# Designing a minibinder for a Streptomyces EFG/EF2 domain protein

A site made of a β-strand edge, helices and loops poses a mixed chemical problem. Its backbone groups need hydrogen-bond partners, its nonpolar side chains favor burial, and its charges need water or a polar partner. The target here, a translation elongation factor EFG/EF2 domain-containing protein from Streptomyces, presents such a site to a 67-residue minibinder.

Target sequence: MRTFPSRPLREVRVSWVRQNCCGVFAVATVDVEPGPPGFAVEVAGGAVRDPDAHRETAPVFTAALAEGFRAELAARCPRVPLAVTVVVRELVIHPVDSTEHAFRTAGRCAAAEALDRLHGAAPTPVRRAPGRTSTKG

Starting binder: GERVNYFEPRKVRVKSGKEEMILRAKVVSYQDENGRWKVRLQSVDENGTIFRYIFDLDDAEVEEIPE

Modelled complex:
Amino acid sequence: MRTFPSRPLREVRVSWVRQNCCGVFAVATVDVEPGPPGFAVEVAGGAVRDPDAHRETAPVFTAALAEGFRAELAARCPRVPLAVTVVVRELVIHPVDSTEHAFRTAGRCAAAEALDRLHGAAPTPVRRAPGRTSTKG
Amino acid sequence: GERVNYFEPRKVRVKSGKEEMILRAKVVSYQDENGRWKVRLQSVDENGTIFRYIFDLDDAEVEEIPE
């Protein structure tokens, strides 16, 4: 039975940043590895940048990232069983501009990028977010 | 910190350098591929998502706290 992911993916990078009006900041780097059945998220030691400044919000934003990642997989691959560990290698938080919504969007972007790589697409530069998942996905 | 193993979820506080969190987790101390001691905290949310948080044992203090 085919599962997600079909192979390990390294250095899936997402930079969801807007600085001009309604500040938006969510930056993450993840590895996407085959794992036991289910969906797991592992936060590598040292992944959180400036952890002293973000000790209360980092778990919340990690959960939001995971939620977005899982939601995008459910939208794009509803019949594909999950057997995945998402390893967070880097999590960058802005004290004012980072929100749960921003990290949820970053999670969706990371999953979309992972799926694109599995389907043979070249890695996409960080310049888009699947803010509205339409019929094209 | 001390090698700690909680094979059943417990309410714990972990402090590692500047990182601090409170969660209900299983705790496992282990050596990685390079022989460095690590501590892993693992929790499962209501949707079945598993979260693992990995710290260097030398830098981490894990304390069980009251429910």
């Amino acid at each position: 039975m085919r599962t997600f992911p079909s192979r390990p993916l390294r250095e899936v990078r997402v930079s969801w940043v807007r600085q001009n009006c309604c500040g938006v900041f969510a930056v993450a780097t993840v590895d996407v590895e085959p794992g036991p059945p289910g969906f797991a998220v592992e936060v590598a030691g040292g992944a959180v940048r400036d952890p002293d400044a973000h000790r209360e919000t980092a778990p919340v934003f990690t959960a939001a990232l995971a939620e977005g990642f899982r939601a995008e997989l459910a939208a794009r691959c509803p019949r594909v069983p999950l057997a995945v560990t998402v390893v967070v290698r880097e999590l960058v938080i802005h004290p004012v501009d980072s929100t749960e919504h921003a990290f949820r969007t970053a999670g969706r972007c990371a999953a979309a990028e992972a799926l694109d790589r599995l389907h043979g697409a070249a890695p996409t530069p960080v310049r888009r977010a699947p803010g509205r998942t339409s019929t094209k996905g | 910190g001390e090698r700690v193993n909680y094979f059943e979820p417990r309410k714990v506080r972990v402090k590692s350098g500047k990182e601090e969190m409170i969660l209900r987790a299983k705790v496992v101390s282990y050596q990685d591929e390079n022989g460095r001691w690590k501590v892993r905290l693992q929790s499962v949310d209501e949707n079945g998502t598993i979260f693992r948080y990995i710290f260097d044992l030398d830098d981490a203090e894990v304390e069980e706290i009251p429910e």

All structures and effects on binding are computed, not measured.

In the starting design, binder strand 4 pairs with the target's strand: the backbones of binder V-free segment residues I50, R52 and I54 hydrogen-bond along target F39, V41 and V43. Binder N47 and T49 reach target R70, while binder K18 and E19 rest against target D52 and P51, respectively. Each trial mutates the running best, initially this design, and is compared with it.

## Trial 1: F51R

F51R is predicted to diminish binding greatly. Binder F51, on strand 4, lies against target V41, A63 and A66, a nonpolar patch where strand meets helix. With arginine there, the binder cannot be placed reliably on the target. A likely reason is that these hydrocarbon side chains cannot compensate a charged group for the water it loses. F51 stays.

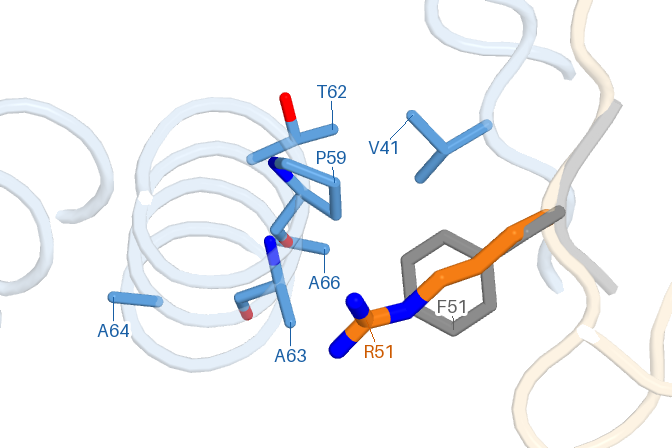
F51R laid onto the earlier design's pose, with the old side chain gray, the new one orange, and target residues including V41, A63 and A66 blue. In every panel, a dashed line is a polar contact in that particular model; the description keeps to bonds found in a majority of the models.

## Trial 2: E20R+T49I

With E20R+T49I, predicted binding is weaker. Binder E20, on strand 2, only grazes target R55, whereas binder T49 sits against target F39 and hydrogen-bonds to R70. The variant's position is uncertain. Isoleucine lacks threonine's hydroxyl, and the new arginine might repel target R55, so either mutation could be responsible. Neither is kept.

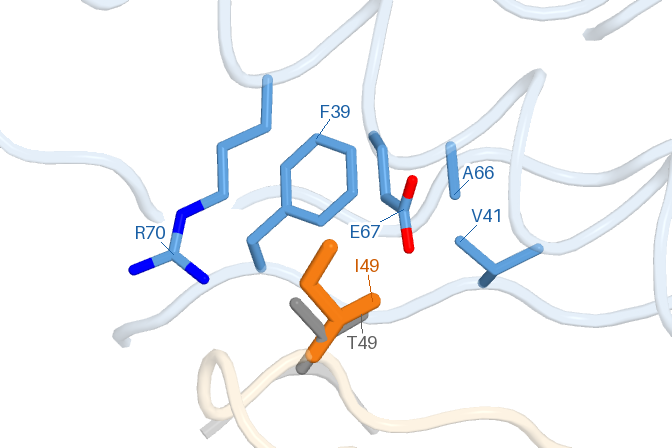
T49I beside target F39, V41 and R70.

## Trial 3: T49R

T49R makes predicted binding much weaker. No dependable model of the complex emerges, but this single mutation shows that position 49 matters. A long cation is plausibly a poor substitute for a compact threonine beside target F39 and the positive R70. The starting design remains the running best.

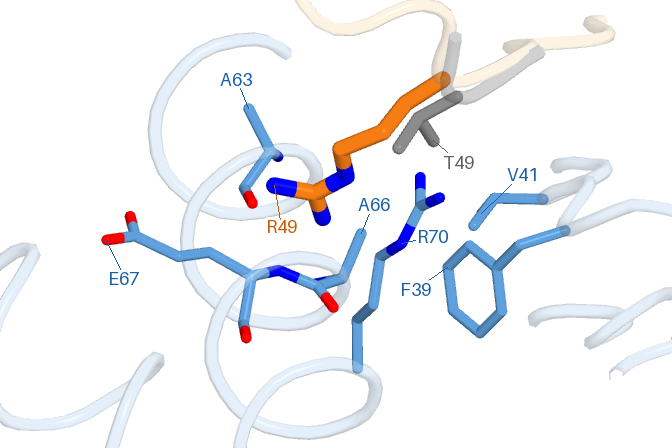
T49R superimposed on the earlier pose, near target F39, E67 and R70.

## Trial 4: T49F+I50F

Predicted binding is far weaker with T49F+I50F, and the pair is dropped. Binder I50 pairs through its backbone with target F39 and V41 and lays its side chain on A40. The variant has no well-defined placement. Adjacent rings may crowd the paired strands, and phenylalanine cannot reproduce threonine's side-chain hydrogen bond to target R70.

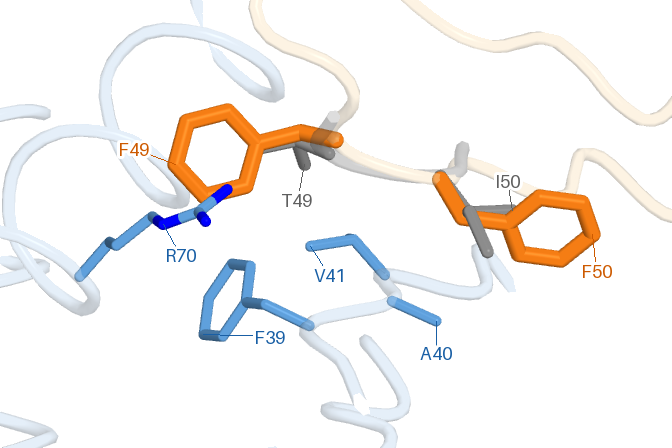
T49F+I50F laid onto the earlier pose, with target F39, A40, V41 and R70.

## Trial 5: T49W+R52I

T49W+R52I is predicted to diminish binding sharply. Binder R52 makes backbone hydrogen bonds with target V41 and V43 and a salt bridge with E42. Isoleucine removes the positive charge, while tryptophan adds considerable bulk at position 49. With no trustworthy structure and both changes made together, their effects cannot be separated. Both are discarded.

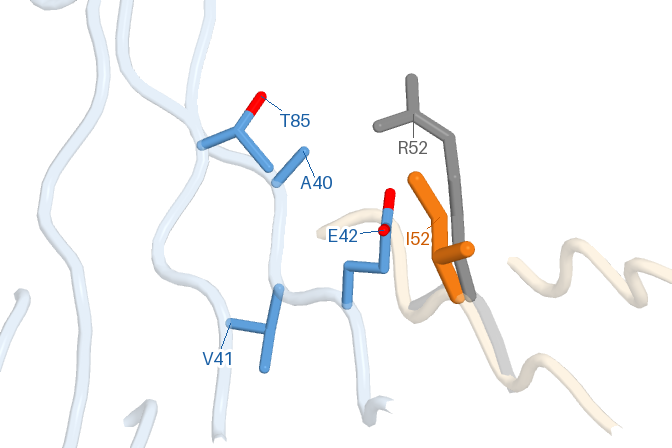
R52I overlaid on the earlier pose, beside target A40, V41, E42 and T85.

## Trial 6: K18R+F51D

For K18R+F51D, predicted binding is much weaker, so the running best stands. Binder K18, in a loop, touches target D52, and arginine preserves its charge. Aspartate is more drastic, putting a carboxylate where binder F51 covers target V41, A63 and A66. That makes F51D the likelier cause, although the variant's contacts cannot be established.

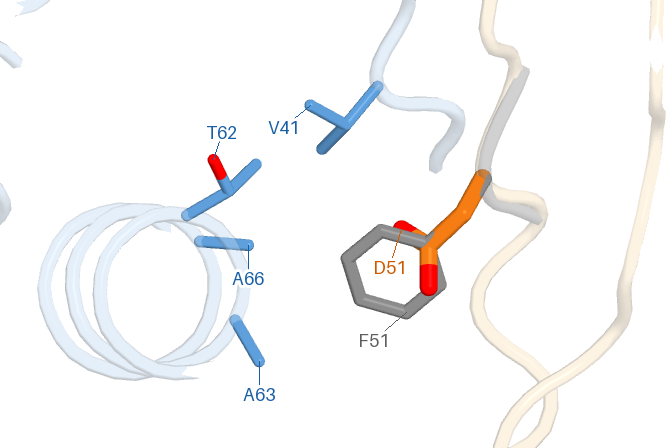
F51D laid onto the earlier pose, facing target V41, T62, A63 and A66.

## Trial 7: E19Y+F51A

E19Y+F51A is predicted to diminish binding. Binder E19, on strand 2, touches target P51, but the tyrosine finds no lasting partner. Alanine at position 51 only brushes target V41 and loses A63 and A66. Binder Y53 gains contact with target P59, apparently too little to offset these losses. Neither mutation is carried forward.

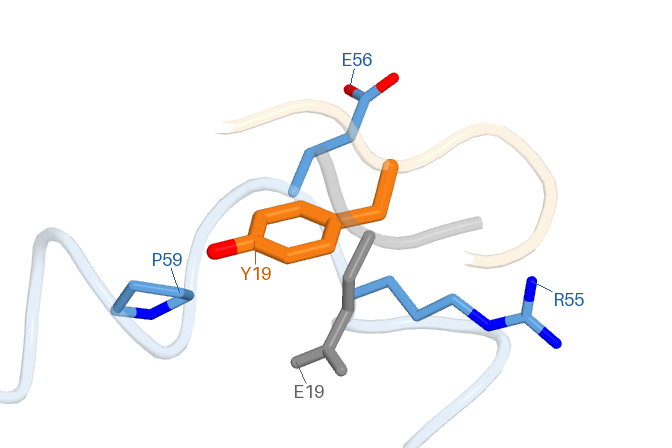
E19Y with the old binder laid onto the new pose, showing target R55, E56 and P59.

## Trial 8: F7E+I50V

F7E+I50V is predicted to boost binding, and this variant becomes the running best. Binder position 7 lies in a loop and has no steady contact with the target as either residue. Binder V50, one carbon smaller than isoleucine, retains the backbone pairing with target F39 and V41 and the contact with A40. These unchanged contacts do not explain the gain, and neither mutation can be credited alone.

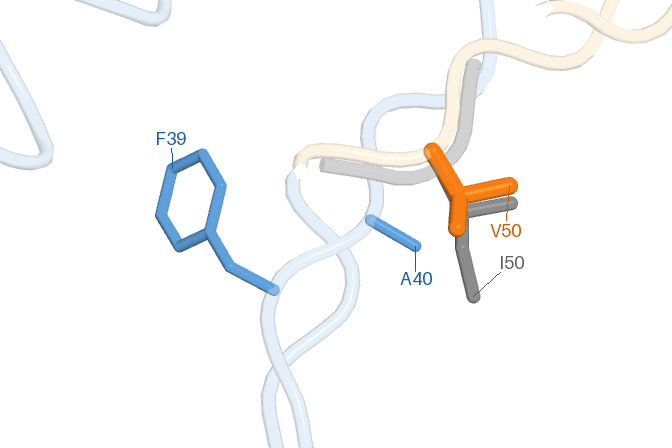
I50V next to target F39 and A40.

## Trial 9: V28F+N47Q

With V28F+N47Q, predicted binding is stronger, and both mutations are carried forward. Binder position 28, on strand 2, makes no persistent target contact before or after. At loop position 47, the longer glutamine keeps asparagine's backbone hydrogen bond to target R70. The contacts at these positions leave the improvement unexplained.

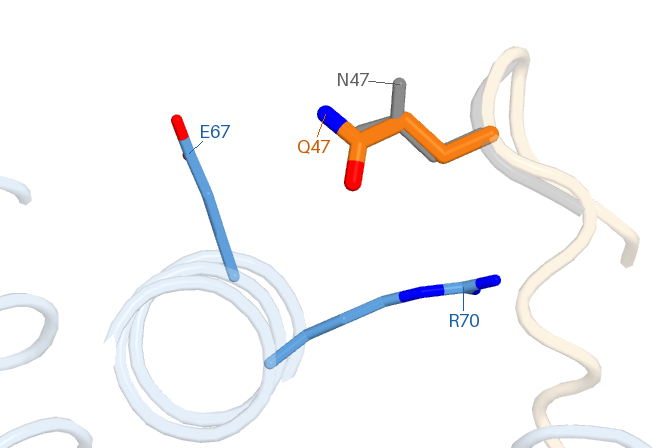
N47Q near target E67 and R70.

## Trial 10: R52L+Y53L

R52L+Y53L makes predicted binding far weaker. Binder L52 retains the backbone pairing and still touches target E42, but cannot form the salt bridge. Binder L53 contacts target V43, as the tyrosine does. Elsewhere, contacts present in the running best disappear: binder E19 loses its hydrogen bond to the target G46 backbone, binder I22 leaves target E56, and binder F51 leaves target T62.

Strand pairing alone thus seems insufficient, and the original side chains may help seat the whole binder. R52 and Y53 stay.

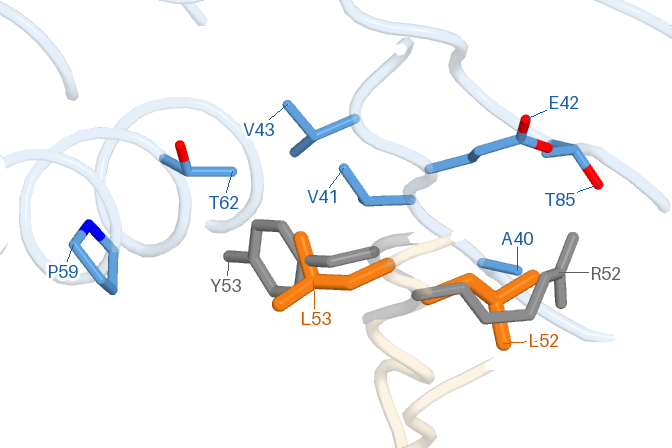
R52L+Y53L with target E42, V43, P59 and T62.

## Trial 11: F51L+R52Y

F51L+R52Y is predicted to diminish binding greatly and is set aside. The variant settles into no reliable pose. Leucine is nonpolar but may cover target V41, T62, A63 and A66 less fully than phenylalanine, and tyrosine cannot form a salt bridge with target E42. Either loss could account for the result.

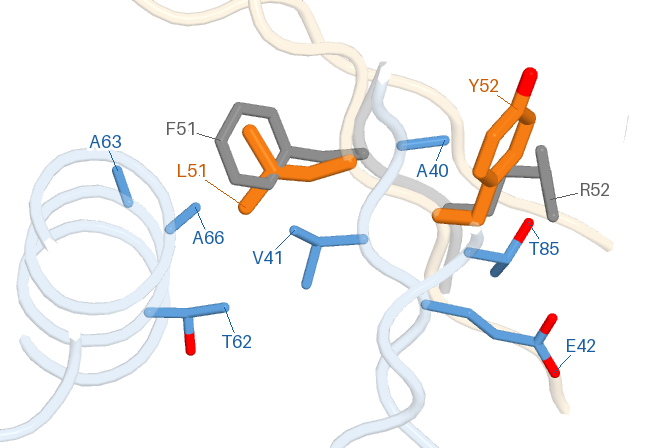
F51L+R52Y among target V41, E42, T62, A63 and A66.

## Trial 12: M21F

Predicted binding is stronger with M21F. Binder M21, on strand 2, contacts target P59. Phenylalanine keeps that contact and also reaches target V48 and A58. Its broad, rigid ring probably buries more of this nonpolar surface between loop and helix than the flexible methionine does. M21F joins the running best.

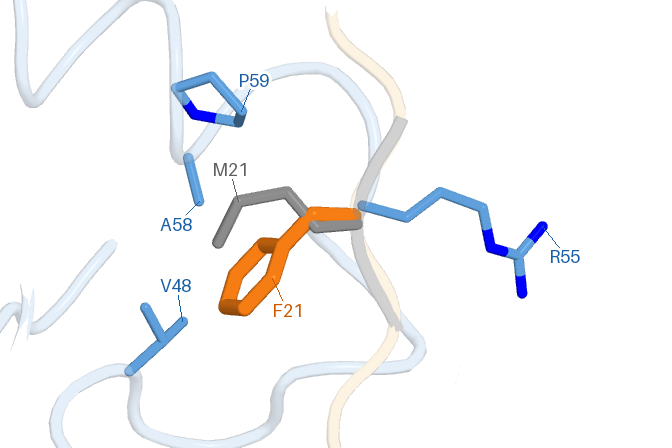
M21F beside target V48, R55, A58 and P59.

## Trial 13: Q47T

Q47T leaves predicted binding about the same. Threonine preserves the backbone hydrogen bond to target R70 and adds further hydrogen bonding to that residue. A new bond in a loop may merely replace one with water, which would explain the lack of a clear gain. The running best keeps Q47.

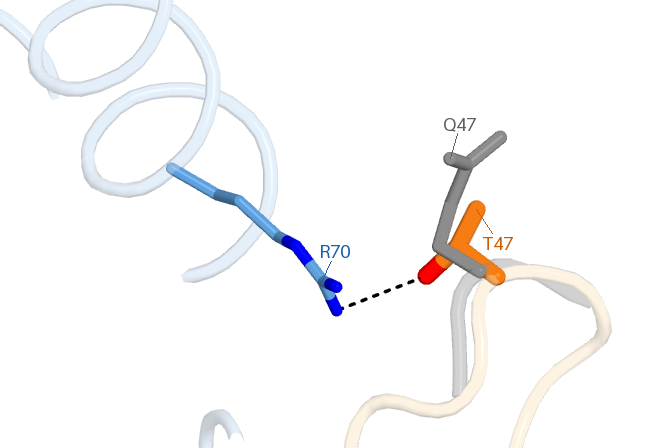
Q47T next to target R70.

## Trial 14: F21E+T49Q

With F21E+T49Q, predicted binding is much weaker. Glutamate puts a charge where binder F21 covers target V48, A58 and P59. Glutamine can hydrogen-bond, but may be too long to replace binder T49 beside target F39 and R70. The complex is too uncertain to confirm either explanation, and both mutations are dropped.

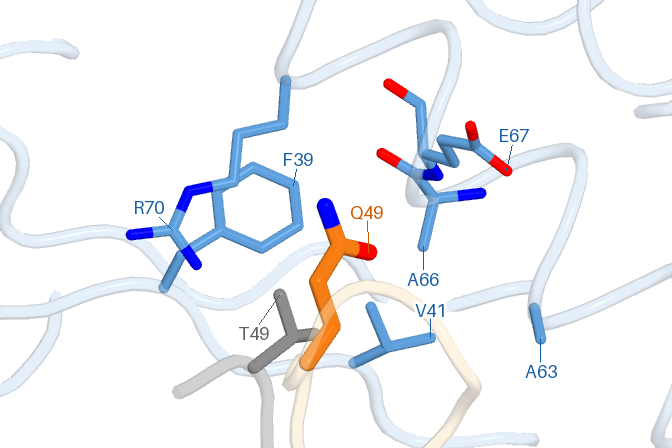
T49Q superimposed on the earlier pose, with target F39, E67 and R70.

## Trial 15: K18M+F21V

K18M+F21V is predicted to diminish binding. Binder position 18 only skims target P51 and D52, whether lysine or methionine. Valine at position 21 still meets target P59 but falls short of V48 and A58. This suggests that reach matters as well as hydrophobicity, although losing the lysine's charge may contribute. The running best is unchanged.

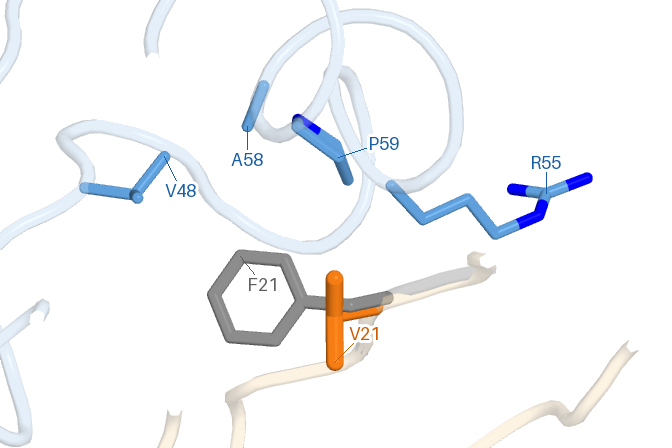
F21V near target V48, R55, A58 and P59.

## Trial 16: E19V

E19V gives weaker predicted binding. In the running best, binder E19 lies against target G45 and P51 and hydrogen-bonds to the G46 backbone. Valine trades these interactions for contact with target V48. Meanwhile, binder F21 loses target V48, and binder E20 loses its packing and salt bridge with target R55. The glutamate may therefore anchor this stretch of strand 2 and position its neighbors. E19 stays.

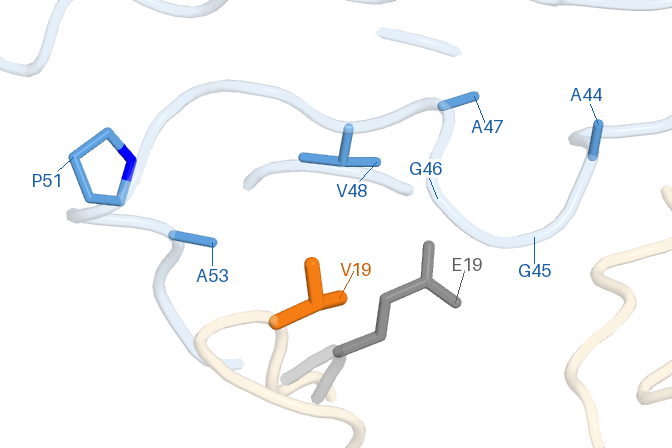
E19V with target G45, G46, V48 and P51.

## The final design

The overall best is the design from trial 12, which carries F7E+M21F+V28F+N47Q+I50V. Its predicted binding is much stronger than that of the starting design, and its interface is modelled with confidence.

Final binder: GERVNYEEPRKVRVKSGKEEFILRAKVFSYQDENGRWKVRLQSVDEQGTVFRYIFDLDDAEVEEIPE

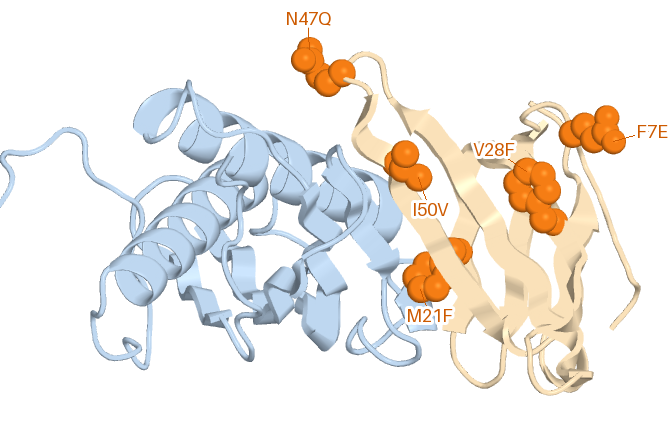
The whole final complex, with the target pale blue, the binder pale orange, and side chains that differ from the start as orange spheres.

## What this target wants from a binder

The predictions favor a binder strand paired with target F39, V41 and V43 and furnished with matching side chains. Binder position 49 appears to suit a compact, hydrogen-bonding threonine beside target F39 and R70, and valine suffices at position 50. Position 51 favors phenylalanine over target V41, T62, A63 and A66. Binder R52 supplies a countercharge to target E42, and binder Y53 covers target V43, although neither is tested alone.

On binder strand 2, the predictions favor a large nonpolar ring at position 21, spanning target V48, A58 and P59, and a glutamate at position 19 that reaches the target G46 backbone. Binder E20 and I22 add contacts with target R55, and binder L23 with target P59. Loop position 47 is more tolerant, probably because it engages target R70 through its backbone.

The changes to avoid, judged partly from paired mutations, are charged or smaller residues at binder positions 21 and 51, larger residues at 49, and loss of the polar interactions at 19 and 52.